Designing a minibinder for a Dielma fastidiosa esterase

The target is a lysophospholipase L1-like esterase from Dielma fastidiosa. The site is a largely helical surface that mixes aromatic, aliphatic and charged side chains, and the minibinder has 66 residues. All structures here are predicted, and each verdict on binding is computed from the modelled interface rather than measured.

Target sequence: MNQRELQDRCEAYQVDKIMQIQAWGEQAHEGSFVLLGDSLINRFDEHLLDINKEVINCGIDGATSQTLYLVLDSVIRMKPDKIIFLIGTNDLDDAHEFDCLDITFALYNMISSISRQLRAVKIGIMTPLPIDESRQKTRARNNRTLKMLGNEMMALKDELNHVEVLDLFALFSDAQGSLIDEMTTDGLHLNAQGYERLANRLNEWLVSF

Starting binder: MILRFLKIDIQKITYDKERNRIIIDAVVIDRSGKRHPITVIVENVDSMTHGIALFFVENEYKKRYR

Structure prediction before any mutation:
């Protein structure tokens, strides 16, 4: 999909990153580790990962599960050993209002496509984090729906045997179920301390994953 | 029968050179197991990948059956 076609199907600020991912996907990156998601992934410093393999950061600011369709074939052409998703927070936002079933429908069909084409790939899903609802005021997105989305993502394992799910919700929740204030800049995006916590948990998971 | 997730089955992707458009023939299997044949026409496009086809089919399904 060229630049003009993308401008009709995604936000203008996403086009450059999508085209970069498409360019990376013009060649195989055998043995690589793909991170696939939104701004939480895009802003993640992959050097925090304790891994001796190529890491390809396919985070797209503002991405929804629908956005990920636009790069799916590029990621498959990279021939990675592992693909890890972190997606769904923007889907629930007032601008999109996708429900949990819409999001897991997309994930199911994307992962089925990947698994059919990359028989040995390992696929991981990190569940959405909580938000600070006092700072991130939306009508449709709240911590109840974010937790429900994580629960539906857990159910993907029932149909997709090669999928592992890492539940991040509790890891980032305070006693009120809100995003831990010290981990965030605005009640949604992580600060340096938040990314250190994410990286530490992800490094533990990658040992056994 | 009840499925946990909606399933998209891309049947055929055809380039109509005369009209410069892509025709996607698919079946969406809903959670009750009912099959919905769906054809999507994408104008002014001469190539289509499987992932992009999934995008168009899902959006068309949701327009018709949401």
């Amino acid at each position: 999909m060229n630049q003009r076609e993308l401008q009709d199907r995604c936000e203008a600020y996403q086009v450059d990153k999508i085209m970069q991912i498409q360019a990376w996907g013009e060649q195989a990156h055998e043995g690589s580790f793909v991170l696939l998601g939104d701004s939480l992934i895009n802003r993640f410093d992959e050097h925090l990962l304790d891994i001796n393999k190529e890491v390809i950061n396919c985070g797209i600011d503002g991405a929804t599960s629908q956005t990920l369709y636009l790069v799916l074939d590029s990621v498959i052409r990279m021939k990675p050993d592992k693909i890890i998703f972190l997606i769904g927070t923007n889907d629930l936002d007032d601008a999109h209002e996708f429900d949990c079933l819409d999001i897991t429908f997309a994930l199911y069909n994307m992962i089925s496509s990947i698994s059919r084409q990359l028989r040995a790939v390992k696929i991981g899903i990190m569940t959405p984090l909580p938000i600070d609802e006092s700072r991130q005021k939306t009508r449709a997105r709240n911590n109840r729906t974010l937790k429900m989305l994580g629960n539906e993502m857990m159910a993907l394992k029932d149909e997709l045997n090669h999928v592992e799910v890492l539940d991040l919700f509790a890891l980032f929740s305070d006693a009120q179920g809100s995003l831990i204030d010290e981990m965030t800049t605005d009640g949604l995006h992580l600060n340096a301390q938040g990314y250190e916590r994410l990286a530490n948990r992800l490094n533990e998971w990658l040992v056994s994953f | 029968m009840i499925l946990r997730f909606l399933k998209i089955d891309i049947q055929k992707i055809t380039y109509d050179k005369e009209r410069n458009r892509i025709i996607i023939d698919a079946v969406v299997i809903d959670r009750s197991g009912k099959r919905h044949p769906i054809t999507v026409i994408v104008e002014n496009v001469d190539s289509m990948t499987h992932g992009i086809a999934l995008f168009f089919v899902e959006n068309e399904y949701k327009k018709r059956y949401r």

Each variant is made from and compared with the parent, the best design so far. All mutations are in the binder.

1. Loop residue L6 rests on target F105 and forms a backbone hydrogen bond with target N109. What does L6P do? Prediction: Binding is predicted to improve, and this variant becomes the parent. Proline keeps both contacts, while binder R4 now meets target E159 and binder Y61 meets target F105. The ring may stiffen the loop in a shape that fits the site.

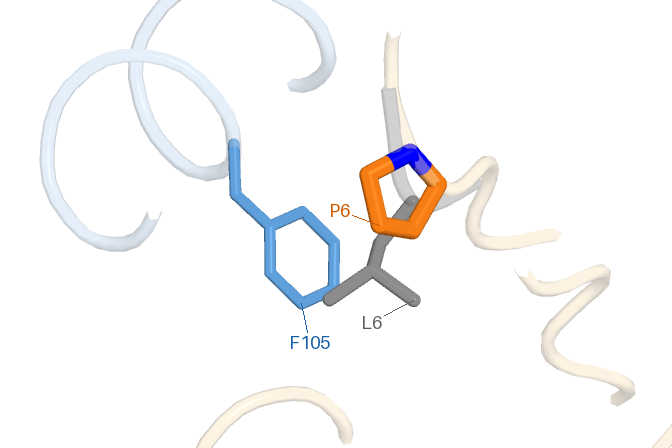
L6P beside target F105, with the old side chain gray, the new one orange and the target blue. These views use one predicted model apiece and draw its polar contacts as dashes; only those that persist from model to model count as bonds in the text.

2. On the binder's helix, L54 lies against target Y69, F56 grazes target R9, and N59 hydrogen-bonds to target Q66. How do L54G, F56Y and N59L fare together? Prediction: Predicted affinity falls sharply, and the parent stays. The variant cannot be placed reliably on the target. Glycine removes a packing side chain and may loosen the helix, but any of the mutations could contribute.

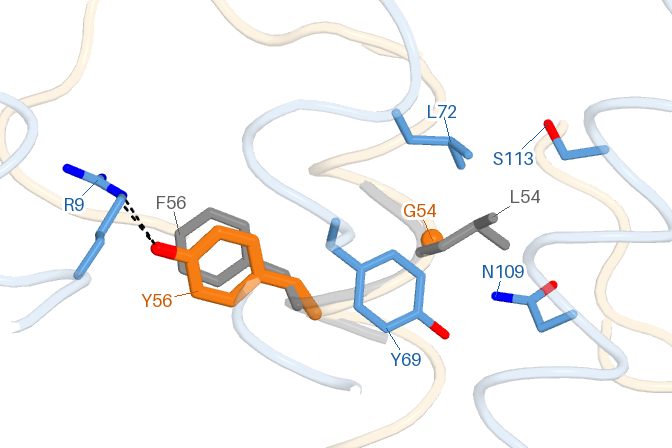
L54G and F56Y with target R9, Y69 and N109.

3. Binder H50 hydrogen-bonds to target S113 and R116, and its helix neighbor I52 touches target M1 and L70. The binder's terminal R66 pairs with target D102. What follows from H50Y, I52F and R66M? Prediction: The set is computed to be strongly unfavorable and is dropped. Y50 keeps the bond to R116 but only leans on S113, F52 retains the same partners, and M66 trades the salt bridge for contact with target L101. Lost polar bonds or added bulk could be responsible.

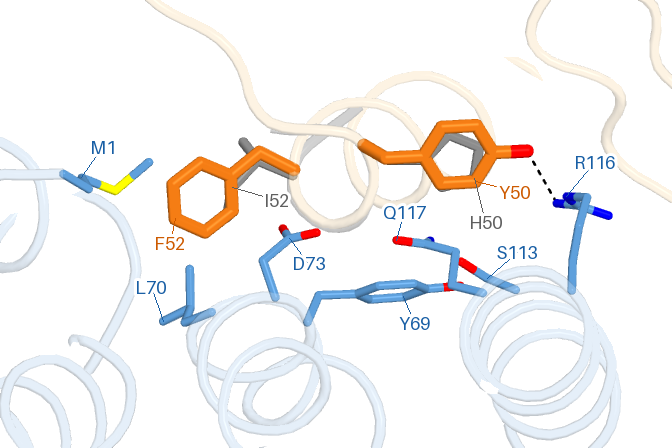
I52F and H50Y with target M1, L70, S113 and R116.

4. Binder T49, just before the helix, hydrogen-bonds to target D73, while F55, within it, contacts target Q66 and Y69. What is the effect of T49E with F55M? Prediction: Predicted binding is stronger, and both mutations carry forward. E49 forms a salt bridge with target R77 despite lying near the negative D73. M55 settles against target Y69 and L70, although binder N59 loses its bond to Q66. The new charge pair, the flexible nonpolar chain or both may explain the gain.

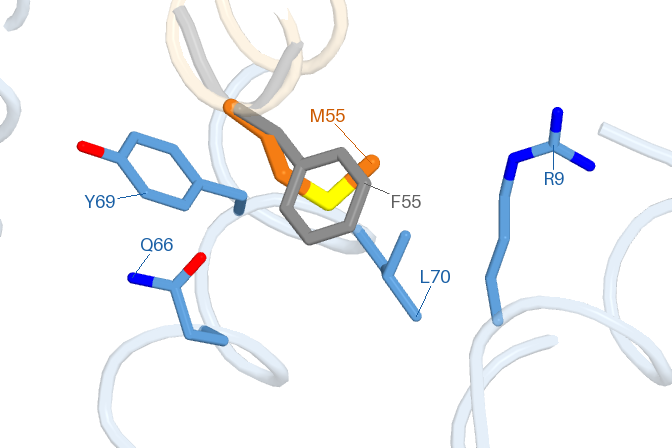
F55M with target R9, Q66, Y69 and L70.

5. Binder loop residue F5 nestles among target T104, Y108, A155, L156 and E159. On the binder's helix, E58 hydrogen-bonds to target Q66 and Y69 and touches target F105 and A106. Binder R66 pairs with target D99 and D102. What happens with F5K, E58L and R66K? Prediction: They are predicted to impair binding severely and are discarded. No dependable bound arrangement emerges. Plausibly, lysine suits the largely nonpolar pocket poorly and leucine cannot replace the hydrogen bonds, but the effects cannot be separated.

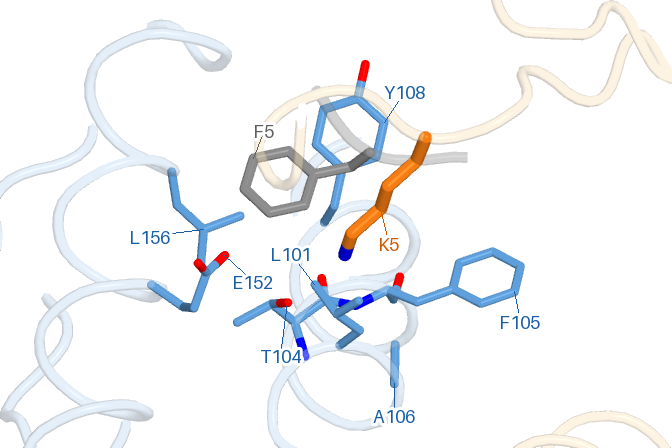
F5K, laid onto the parent's pose, with target T104, Y108 and L156.

6. Binder E49 pairs with target R77, I52 contacts target M1 and L70, and M55 contacts target Y69 and L70. How does a variant with E49T, I52E and M55Y compare? Prediction: Predicted binding is much weaker, so the parent stands. T49 bonds to target D73 again, E52 bonds to the backbone of M1, and Y55 meets target R9, Q66 and Y69. Losing the R77 salt bridge and the packing on L70 probably outweighs these contacts.

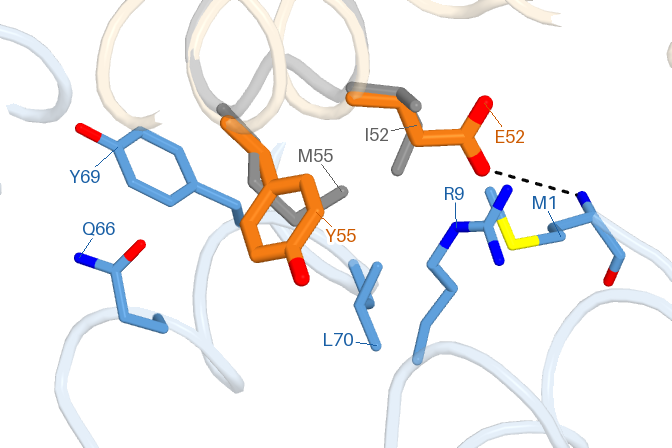
M55Y and I52E with target M1, R9, Y69 and L70.

7. Binder I52 sits against target M1 and L70. What does I52R do alone? Prediction: Predicted affinity is essentially unchanged, and isoleucine stays. Arginine keeps M1, leaves L70 and adds a backbone hydrogen bond with target D73. Binder H50 and L54 gain packing on target S113 and N109, respectively. These gains may offset the loss.

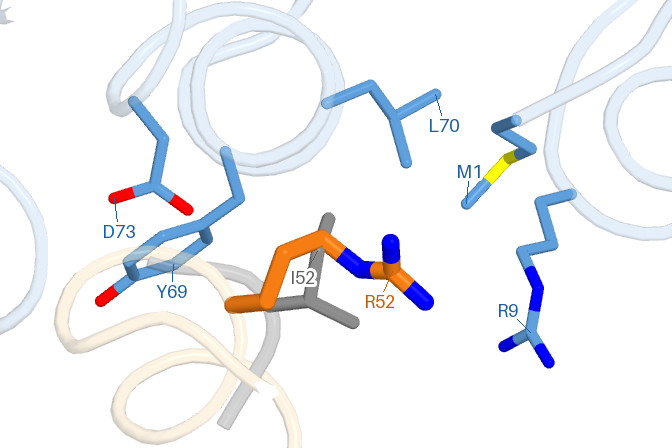
I52R with target M1, L70 and D73.

8. Late in the binder's helix, K62 forms a salt bridge with target D102. What comes of K62G? Prediction: The mutation is computed to be unfavorable and is not kept. Glycine makes no lasting contact with the target. The missing charge pair is the likely cause, though glycine may also destabilize the helix.

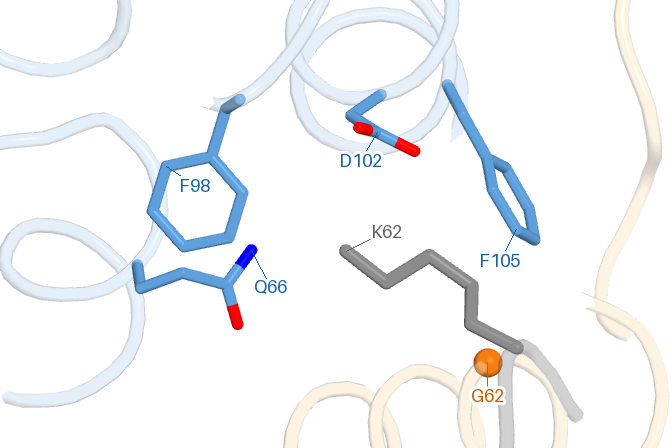
K62G with target F98, D102 and F105.

9. E43, on the binder's third strand, has no persistent target contact. How does E43P fare? Prediction: Predicted binding stays about the same, and the parent is retained. Proline does not engage the target either, which probably explains the indifference.

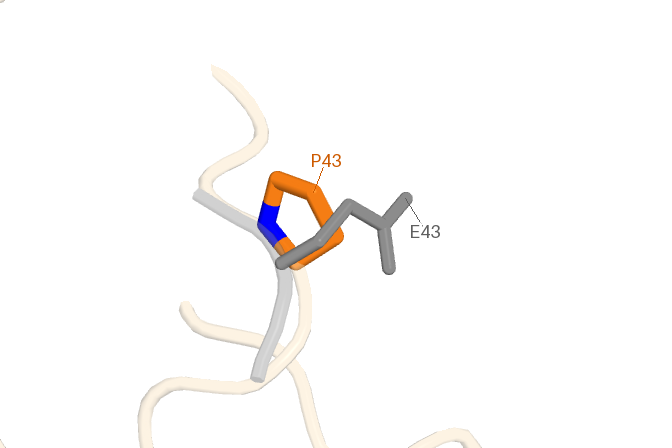
E43P, with no target residue near enough to draw.

10. Binder F5 occupies the pocket around target Y108 and L156, and binder L54 touches target Y69. What do F5Y and L54K do together? Prediction: The pair is computed to be roughly neutral and is not adopted. Y5 stays in the pocket and hydrogen-bonds to target T104, while K54 leaves Y69 to bond with the backbone of target N109. Binder P6, K7 and I8 lose contacts with target N109, Y108 and F105, respectively, so gains and losses may cancel.

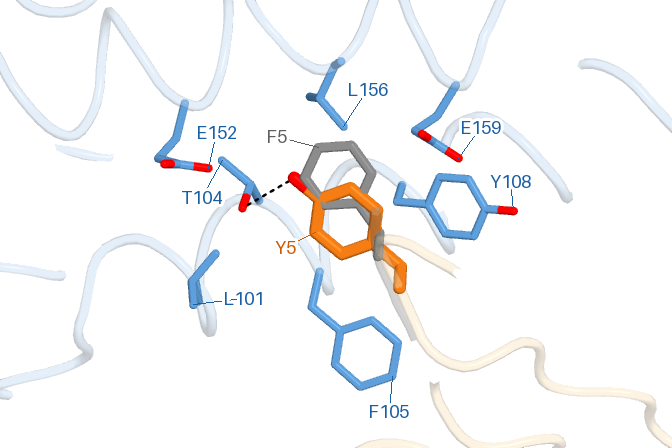
F5Y with target T104, F105, Y108 and L156.

11. Binder E49 bridges to target R77, while binder I52 and M55 together cover target M1, Y69 and L70. What results from E49T, I52E and M55F? Prediction: Predicted affinity falls steeply, and the variant is set aside. T49 and F55 resume their starting contacts, and E52 pairs with target R9, but none of them reaches R77 or L70. Undoing variant 4 probably explains part of the fall, and an acid at position 52, near target L70 and D73, may add to it.

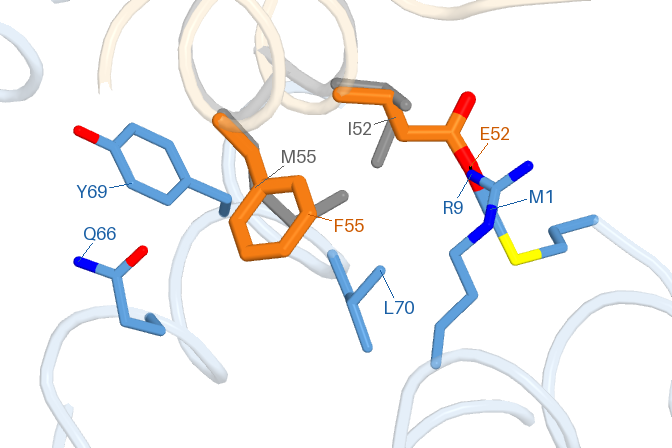
I52E and M55F with target M1, R9, Y69 and L70.

12. Binder E43 lies off the interface, and L54 touches target Y69. Binder E58 bonds to target Q66 and Y69 and rests on target F105 and A106. What about E43P, L54M and E58Q? Prediction: Predicted affinity rises, and all three enter the parent. M54 spans target Y69 and N109. Q58 keeps the Y69 bond and exchanges Q66 for the backbone of target D102. Binder V28, N59 and K62 gain contacts with target F105, Q66 and E97, respectively. Since E43P alone is neutral and still touches nothing, one or both helix mutations probably account for the gain.

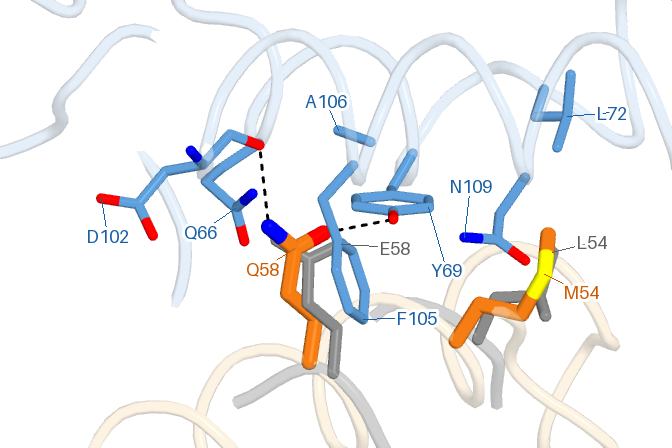
E58Q and L54M with target Y69, D102, F105 and N109.

13. In this parent, binder I52 still contacts target M1 and L70. What does I52V change? Prediction: Predicted binding holds about level, and the parent remains. Valine reaches both residues, so the extra carbon of isoleucine appears dispensable.

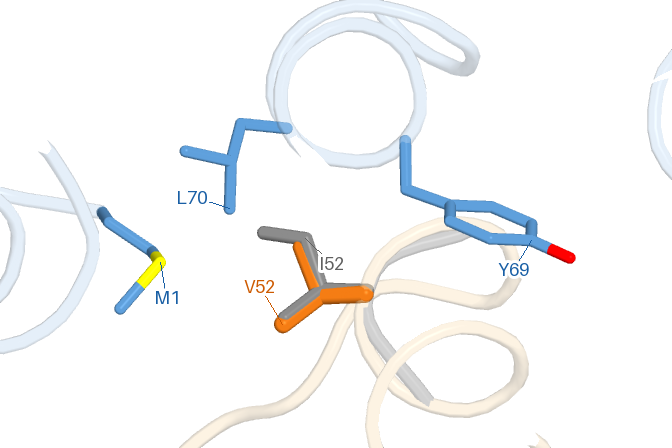
I52V with target M1, Y69 and L70.

14. Binder E49 pairs with target R77, and binder Q58 bonds to the target at Y69 and the D102 backbone. How do E49D and Q58R fare? Prediction: They are predicted to impair binding greatly, and neither is kept. D49 preserves the salt bridge. R58 pairs with D102 and bonds to target Q66 but gives up glutamine's hydrogen bonds, and the contacts that binder V28, N59 and K62 gained in variant 12 disappear. The longer arginine may disrupt this network, though the shorter aspartate could share the blame.

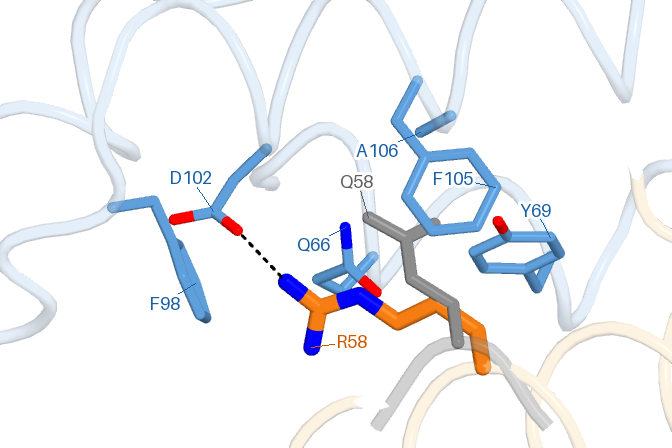
Q58R with target Q66, Y69, D102 and F105.

15. Binder E49 lies beside target D73 and R77, and binder M55 rests on target Y69 and L70. What is the result of E49R with M55E? Prediction: Predicted binding is weaker, leaving the parent in place. R49 still touches D73 but faces the like charge of R77. E55 pairs with target R9 and loses L70, and binder N59 releases target Q66. Repulsion and reduced nonpolar packing are both plausible causes.

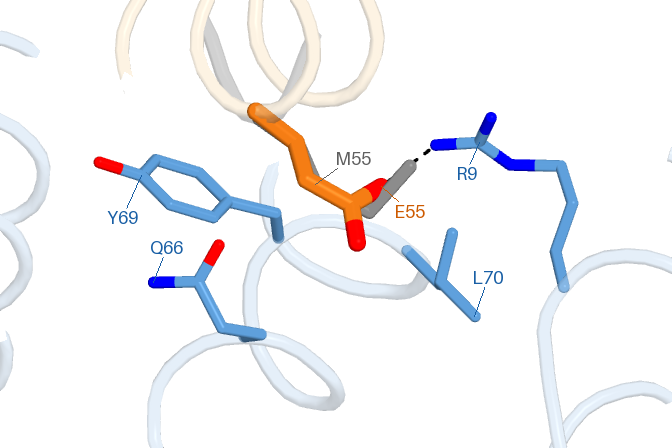
M55E with target R9, Q66, Y69 and L70.

The best design overall is variant 12, which carries L6P, E43P, T49E, L54M, F55M and E58Q. Its predicted binding is much stronger than that of the starting binder, and its interface is modelled with confidence.

Final binder: MILRFPKIDIQKITYDKERNRIIIDAVVIDRSGKRHPITVIVPNVDSMEHGIAMMFVQNEYKKRYR

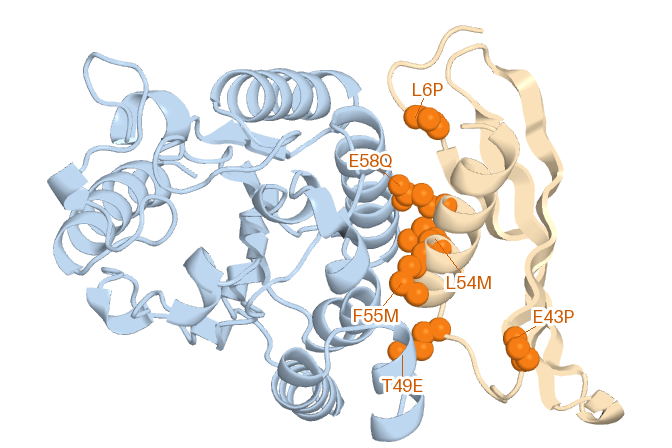
The final complex, with the target pale blue, the binder pale orange and side chains that differ from the start as orange spheres.

The predictions favor a binder that grips this target with a loop and a helix. In the loop, they favor an aromatic ring at position 5 for the pocket around target Y108 and L156, and proline at 6, which joins binder I8 against target F105 and N109. Along the helix, they favor a modest nonpolar residue at 52, although arginine is tolerated, and lysine at 62 for target D102. Other preferences rest on combined mutations: glutamate at 49 for target R77, methionines at 54 and 55 around target Y69, glutamine at 58 for hydrogen bonding, and arginine at 66 for target D99 and D102.

The predictions disfavor glycine at 62. They also disfavor combinations that put lysine at 5, arginine at 49, glycine at 54, leucine or arginine at 58, or an acid at 52 or 55, even when that acid gains a salt bridge to target R9.